User: The target is the three-Cys-motif partner protein TcmP from Burkholderiaceae: MASTTKIVYDPADGLPVMEVGRWVTEEKHRIIKRYIDASWATRRKYKFQRTYVDLFAGTGRVKIKHTPVFADGGPLAAWNMAQQRPGTFSDFFIADAEPKFLEACDARLRKLGVPVHSKVGRADHTY
The starting minibinder is: MKIVIINADFDPTNDKKFKKREKEAKKIFEELIKENPEFEKAKEAFFKRFREIRKNKKEAKKSLGYSNISFILSIIFN

Predicted structure:
């Protein structure tokens, strides 16, 4: 790591957040929500596995840079959008290279009752 | 039958960040496929799209007006 990064926490749940630019909540999440909403009929039609995969899930909640505003990250935004239609996702698979971020996202999704599987992109941590 | 929607953030206009994201995605797919071999088709579709966006990086930035691009794949497979 080339610089020291202070971990920011969401006061609502005490878990880490990523600081992001406002396009994340204004445009990225709008794009994600649009795709998820457009696919609802297909998800309703198929009875089996309907999986949402986020390869760079992050923390699940974000802070907008230069503001006091906290908002849902991609996975939470995706779940909340899918819940507005029949045929929500049957499970989530989330991944991230940073274990602490992924752990926070996993915890947030589990609190919402989401059937989540997480995979950290590390090779050999031993417990 | 499975429906797989894949979200991934990456910046196709910044070579350093793009290469970093590519490495991360490759590593994640290696782990996914170990446990779920059915994701092999998803990996193929993902990197095909990933390379397409990289190839058209100037047009993608102009079209979307952002340095980051999320993309979503909907893959239906057995």
């Amino acid at each position: 790591m080339a610089s020291t990064t202070k971990i920011v926490y969401d006061p609502a749940d005490g878990l880490p957040v990523m600081e992001v630019g406002r396009w994340v909540t204004e445009e990225k999440h709008r794009i994600i929500k649009r795709y998820i909403d457009a696919s609802w009929a297909t998800r309703r039609k198929y009875k089996f596995q309907r999986t949402y995969v986020d390869l760079f899930a992050g923390t699940g909640r974000v802070k907008i840079k230069h503001t006091p505003v906290f908002a849902d990250g991609g996975p939470l935004a995706a779940w909340n959008m899918a819940q507005q239609r029949p045929g929500t996702f049957s499970d989530f698979f989330i991944a991230d290279a940073e274990p602490k971020f992924l752990e926070a996202c996993d915890a947030r999704l589990r609190k919402l009752g989401v059937p989540v599987h997480s995979k950290v992109g590390r090779a050999d941590h031993t417990y | 039958m499975k429906i797989v929607i894949i979200n991934a953030d990456f910046d196709p206009t910044n070579d350093k960040k793009f290469k970093k994201r590519e490495k991360e995605a490759k590593k994640i797919f290696e782990e996914l496929i170990k446990e779920n071999p059915e994701f092999e088709k998803a990996k193929e579709a993902f990197f095909k799209r990933f390379r397409e966006i990289r190839k058209n990086k100037k047009e993608a930035k102009k079209s979307l007006g952002y340095s980051n691009i999320s993309f979503i794949l909907s893959i239906i497979f057995n």
None of these binders has been made or tested; the structures and the effects on binding alike are computed predictions. Start with E38Y. Is this design a stronger binder than the incumbent, which for now is the starting design?

Expert: No, it is predicted to be weaker, so the starting design remains the incumbent. Glu38 is on the binder's second helix, where it only grazes the target's Gln49. The model finds no settled position for Tyr38. A bulky aromatic ring may simply have no good place at this edge, though such a slight original contact explains little.

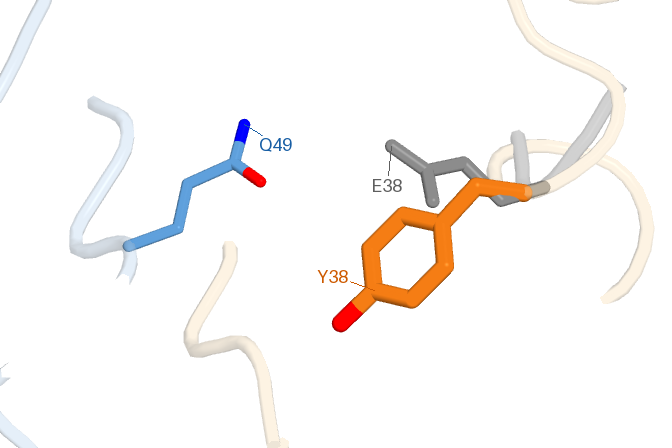
Close-up of E38Y near the target's Gln49, with the old side chain in gray, the new one in orange and the target's residue in blue. In every panel, a dashed line is a polar contact in that particular model; some don't hold up in repeat predictions, and the text doesn't count them.

User: Next, I6R. If we make this substitution, do we lose affinity?

Expert: Yes, affinity is predicted to fall, and the substitution is dropped. Ile6 lies on the binder's first strand, with its side chain against the target's Val53 and Leu55. Arg6 has no reliably predicted placement. The likely problem is polarity: arginine brings a positive charge to a spot lined by two greasy side chains, which offer it no partner.

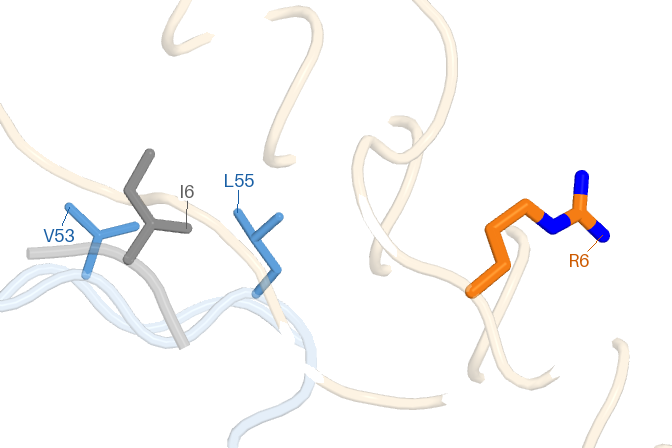
Close-up of I6R laid onto the earlier design's pose, with the target's Val53 and Leu55.

User: Now E31K. How would it change the binder's engagement with the target?

Expert: It is expected to weaken engagement, so the incumbent keeps Glu31. This residue is on the binder's first helix, within loose reach of the target's Lys119. The new lysine's position is uncertain, but charge offers a plausible reason: a negative side chain near a positive one is replaced by a second positive one.

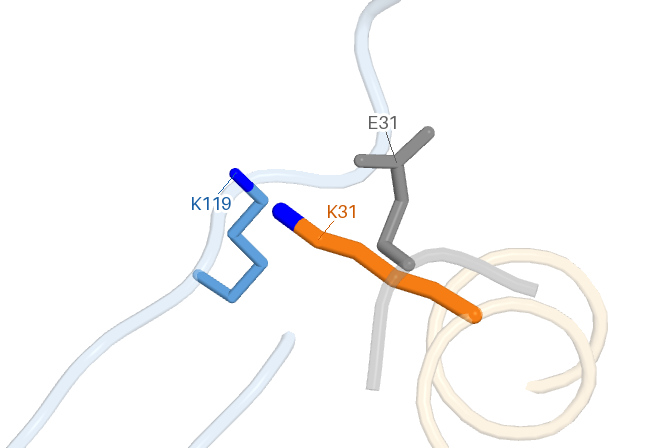
Close-up of E31K laid onto the earlier design's pose, with the target's Lys119.

User: Consider S70T. Tell me whether this design gains or loses affinity for the target.

Expert: It gains affinity, according to the prediction, and becomes the new incumbent. Position 70 is on the binder's second strand. Ser70 makes only light contact with the target's Trp23 and Lys28, whereas Thr70 sits firmly against Lys28 and Ile31. The extra methyl group probably helps by adding nonpolar surface while keeping the hydroxyl. Elsewhere, the binder's Ile5 also picks up contact with the target's Ile36.

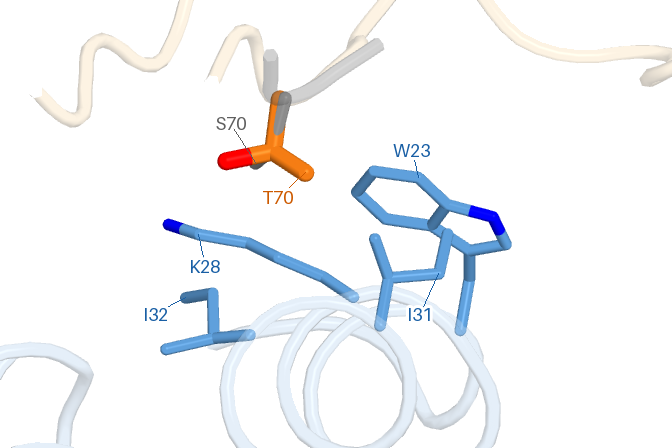
Close-up of S70T, with the target's Trp23, Lys28, Ile31 and Ile32.

User: With Thr70 carried forward, take L32F+F77N together. What happens to binding?

Expert: It likely goes down, and by a large margin, so neither substitution is kept. Leu32, on the first helix, rests against the target's Phe93. Phe77, near the end of the second strand, has no steady target contact. Neither new side chain is placed with confidence. The larger, rigid ring at 32 may fit poorly against Phe93, but this pair alone cannot say which substitution does the harm.

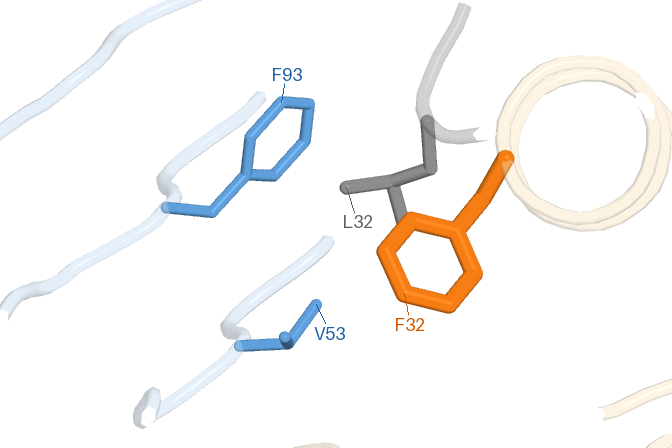
Close-up of L32F, with the target's Val53 and Phe93.

User: Another pair, I6L+R21P. Is this design a stronger binder than the incumbent?

Expert: No, it is predicted to be much weaker, and the incumbent stands. Ile6 contacts the target's Val53 and Leu55 from the first strand; Arg21 lies against the target's Phe56 from the first helix. The model is unsure of both replacements. Proline is a poor fit within most helices, so R21P is a reasonable suspect, but the two effects are not separated here.

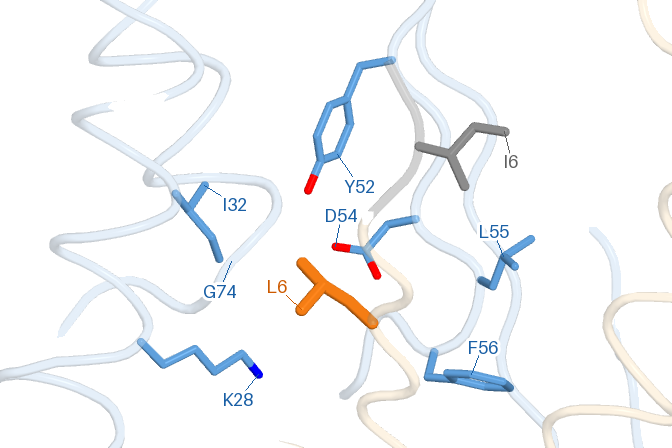
Close-up of I6L laid onto the earlier design's pose, with the target's Lys28, Ile32, Tyr52, Asp54, Leu55, Phe56 and Gly74.

User: What about E24K? If we make it, do we lose affinity?

Expert: Yes, a large loss is predicted, and Glu24 stays. It sits on the first helix, lightly touching the target's Phe56, Ala97, Gly121 and Ala123. Lys24 has no dependable modelled position. The substitution reverses the charge, yet none of those four neighbors is charged, so the contacts do not explain why the drop is so large.

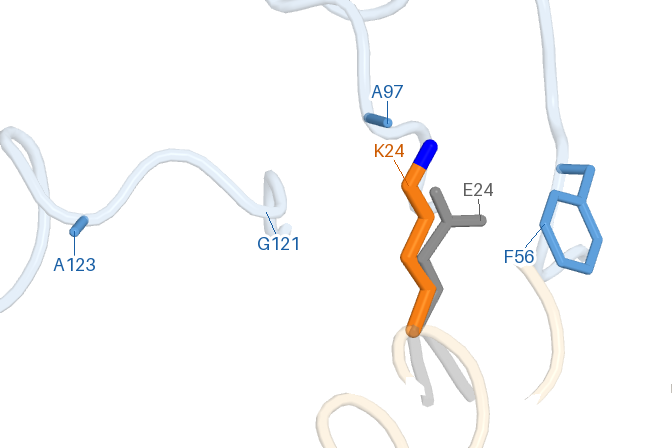
Close-up of E24K, with the target's Phe56, Ala97, Gly121 and Ala123.

User: Try the same position with a neighbor, R21I+E24T. How would the pair change the binder's engagement with the target?

Expert: It is predicted to weaken engagement greatly, so both original residues remain. Arg21 lies along the target's Phe56, and Glu24 brushes Phe56 and the small residues beside it. Neither Ile21 nor Thr24 settles into a clear position. Losing two charged side chains may matter, but the contacts do not show how, and the pair does not reveal each one's share.

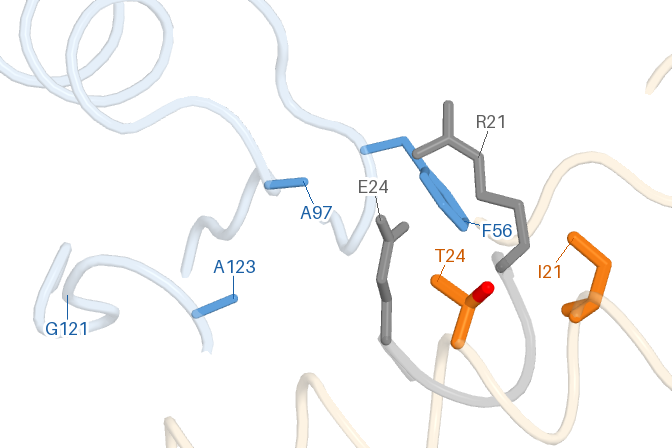
Close-up of R21I+E24T, with the target's Phe56, Ala97, Gly121 and Ala123.

User: Now L32F by itself. Tell me whether this design gains or loses affinity for the target.

Expert: It loses affinity, and the predicted loss is large. The incumbent therefore keeps Leu32 against the target's Phe93. As before, Phe32 is not placed confidently. This result shows that L32F is damaging without F77N, so it could account for much of the paired design's trouble. Phenylalanine is just as nonpolar as its predecessor, so size and shape are the likelier cause.

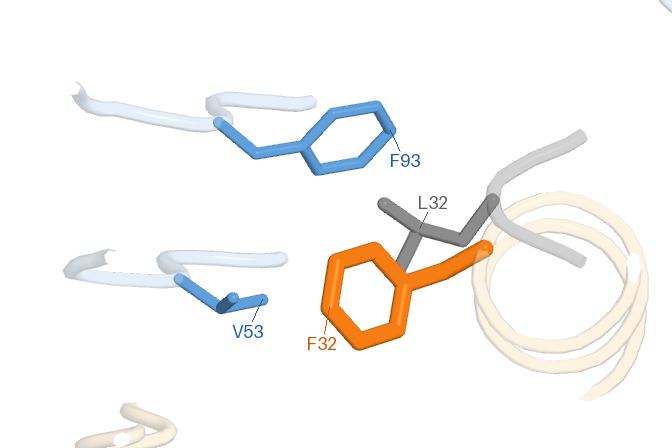
Close-up of L32F as a single substitution, with the target's Val53 and Phe93.

User: F71V is on the second strand. What happens to binding in this design?

Expert: It likely goes down, so Phe71 is retained. Neither Phe71 nor Val71 has a steady contact with the target, so the effect must be indirect. Two neighboring contacts disappear: the binder's Ile5 with the target's Ile36, and the binder's Thr70 with the target's Ile31. Perhaps the smaller valine gives the binder's own structure less support.

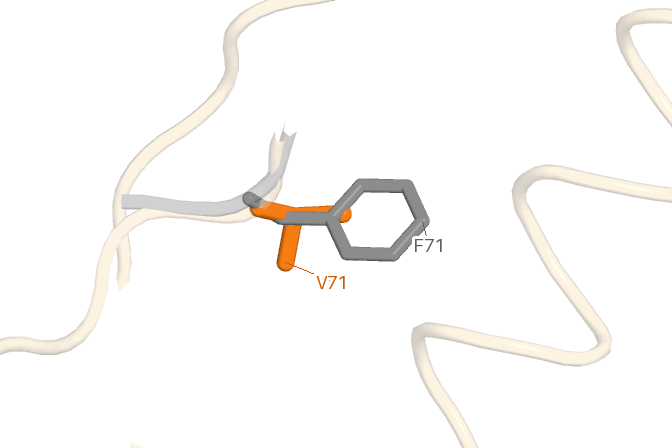
Close-up of F71V, where no target residue is close enough to be drawn.

User: Consider I3Y+D9I, both on the first strand. Is this design a stronger binder than the incumbent?

Expert: No, it is predicted to be far weaker, and neither substitution is adopted. Ile3 sits against the target's Thr42, Arg43 and Arg50, while its backbone pairs with Gln49 and Thr51. Asp9 forms a salt bridge with the target's Lys28. Both new side chains are poorly defined in the model. Isoleucine cannot replace that salt bridge, a likely cost, though tyrosine's share remains unknown.

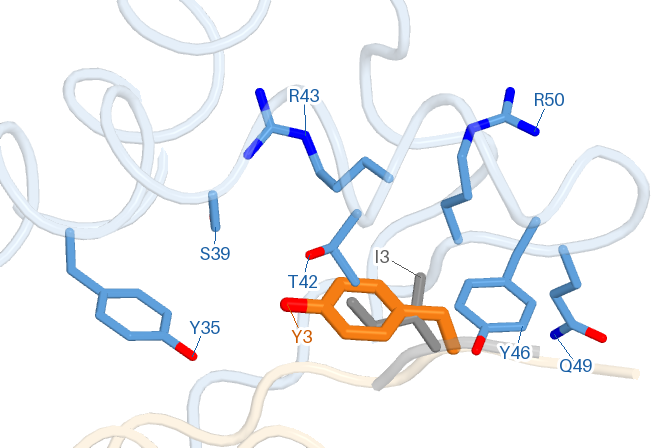
Close-up of I3Y, with the target's Tyr35, Ser39, Thr42, Arg43, Tyr46, Gln49 and Arg50.

User: And A8L+K27E? If we make both, do we lose affinity?

Expert: Yes, affinity is predicted to fall sharply, and the incumbent is unchanged. Ala8, on the first strand, is in contact with the target's Leu55 and Phe56. Lys27, on the first helix, passes loosely by the target's Arg122. Neither replacement has a trustworthy position. Leucine may be too large for the space alanine fills, but the pair leaves that unproven.

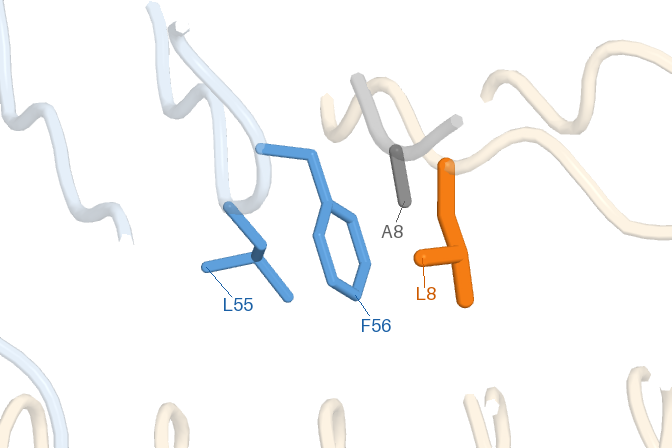
Close-up of A8L, with the target's Leu55 and Phe56.

User: Next, S74V on the second strand. How would it change the binder's engagement with the target?

Expert: It is predicted to weaken engagement greatly, so Ser74 stays. In the incumbent, Ser74 hydrogen-bonds to the target's Tyr35 through both its backbone and its side chain. Val74 is not confidently positioned. Valine's side chain cannot form a hydrogen bond, so losing that link probably contributes.

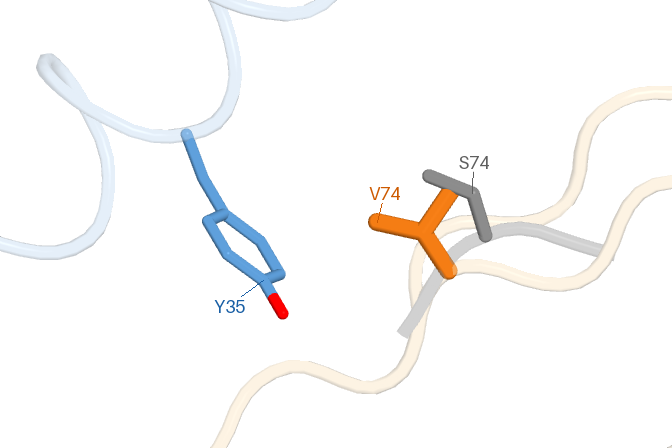
Close-up of S74V, with the target's Tyr35.

User: Return to position 32 with L32Y. Tell me whether this design gains or loses affinity for the target.

Expert: It loses affinity by a wide margin in the prediction, and Leu32 is retained. That leucine fits against the target's Phe93, while the model cannot settle Tyr32. Tyrosine adds a hydroxyl to a large ring. Since phenylalanine also does badly here, the ring's bulk is a plausible common problem.

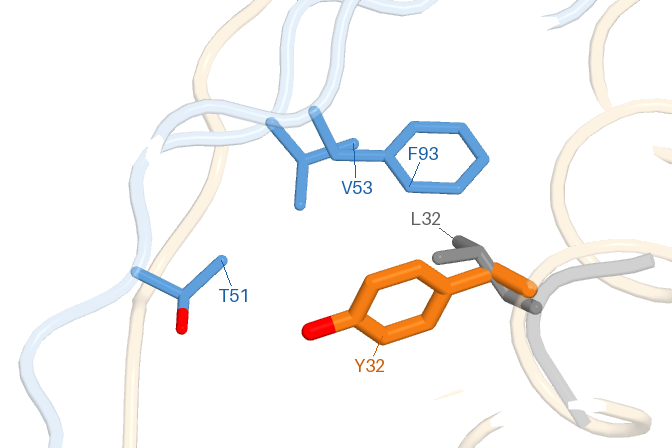
Close-up of L32Y laid onto the earlier design's pose, with the target's Thr51, Val53 and Phe93.

User: What happens to binding with V4S?

Expert: It likely goes down, again by a large amount, and the incumbent keeps Val4. This first-strand residue has only slight contact with the target's Thr51 and Val53. Ser4 lacks a well-defined position. Serine is smaller and more polar, so some nonpolar contact is probably lost, though such a light touch hardly accounts for the full drop.

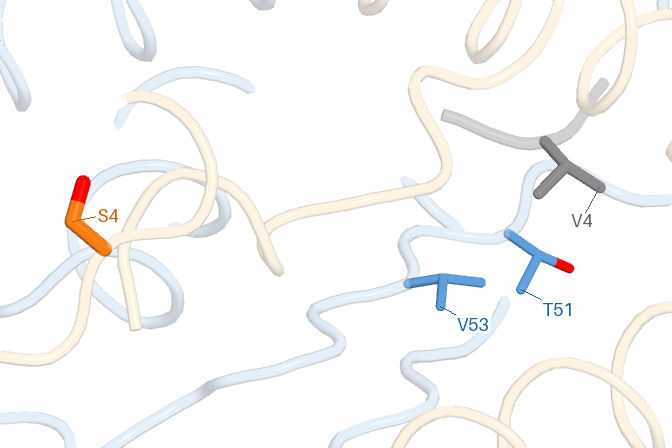
Close-up of V4S laid onto the earlier design's pose, with the target's Thr51 and Val53.

User: Now I72M+F77N. Is this design a stronger binder than the incumbent?

Expert: Yes, it is predicted to be much stronger, and both substitutions are carried forward with S70T. On the second strand, Ile72 touches the target's Ile31, Ile32 and Tyr35; Met72 keeps the last two and exchanges Ile31 for Ile36. Methionine's longer, flexible side chain may suit this greasy surface. Asn77, like Phe77, has no steady target contact. Elsewhere, the binder's Ile5 gains contact with the target's Arg43, Asp9 with Trp23, and Tyr66 hydrogen-bonds to Glu26. The pair does not divide the credit.

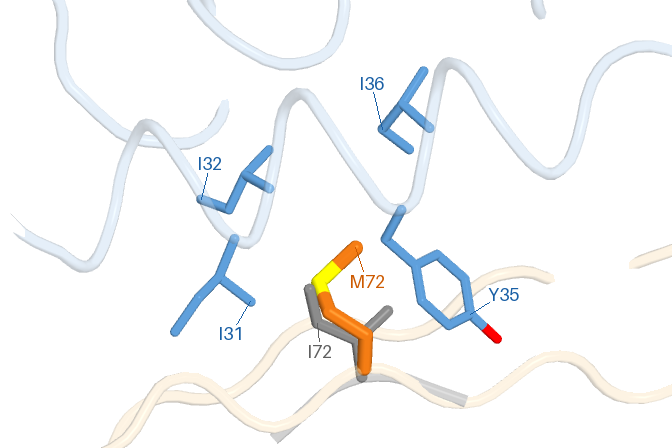
Close-up of I72M, with the target's Ile31, Ile32, Tyr35 and Ile36.

User: On that new incumbent, take N7Q. If we make it, do we lose affinity?

Expert: No, we are predicted to gain it, so N7Q joins the incumbent. Asn7, on the first strand, hydrogen-bonds to the target's Tyr52 and Asp54. Gln7 gives up those bonds but still lies against Tyr52, adds contact with Ile32, and keeps the backbone pairing with Val53 and Leu55. The longer side chain's extra nonpolar contact may outweigh the lost hydrogen bonds.

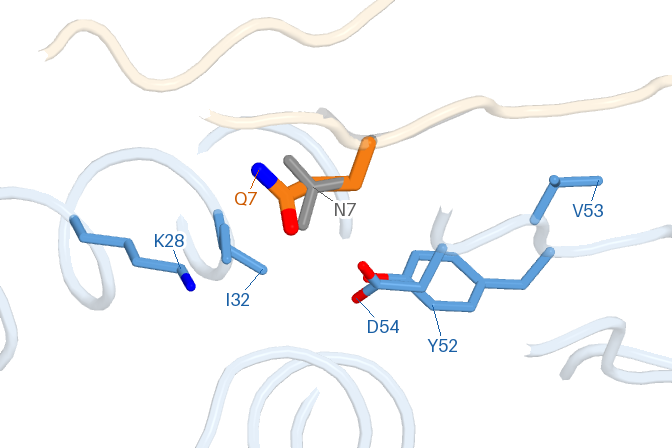
Close-up of N7Q, with the target's Lys28, Ile32, Tyr52, Val53 and Asp54.

User: Which design is the overall best, and what does this target want from a binder?

Expert: The best is the starting design with S70T, I72M+F77N and N7Q, predicted to bind far more strongly than the start: MKIVIIQADFDPTNDKKFKKREKEAKKIFEELIKENPEFEKAKEAFFKRFREIRKNKKEAKKSLGYSNITFMLSIINN

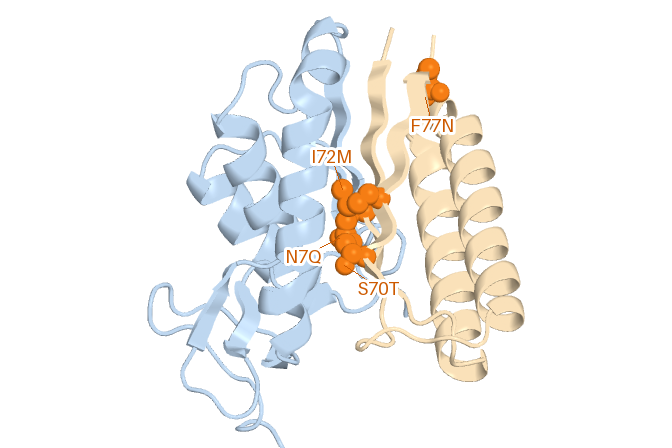
The whole final complex, with the target in pale blue, the binder in pale orange and the side chains that differ from the start as orange spheres.

The predictions favor a first strand that pairs with the target's strand from Gln49 to Leu55. Along it, keep nonpolar side chains at 4 and 6, where serine and arginine respectively do badly. Glutamine is favored at 7. Small Ala8 and the Asp9 salt bridge to Lys28 look worth keeping, although their replacements were tried only in pairs.

On the second strand, facing the target's helices, the predictions favor threonine at 70, a flexible nonpolar methionine at 72 and a hydrogen-bonding serine at 74. The benefit at 72 arrives together with F77N, so it is not proven separately. Phe71 matters too, despite lacking direct contact.

On the first helix, position 32 wants leucine against Phe93; both aromatic replacements are predicted to be much worse. Glu24 and Glu31 are best not changed to lysine, though only at 31 does a nearby target charge suggest why. Above all, avoid placing charge against Val53 and Leu55, bulky rings against Phe93, or a side chain that cannot hydrogen-bond beside Tyr35.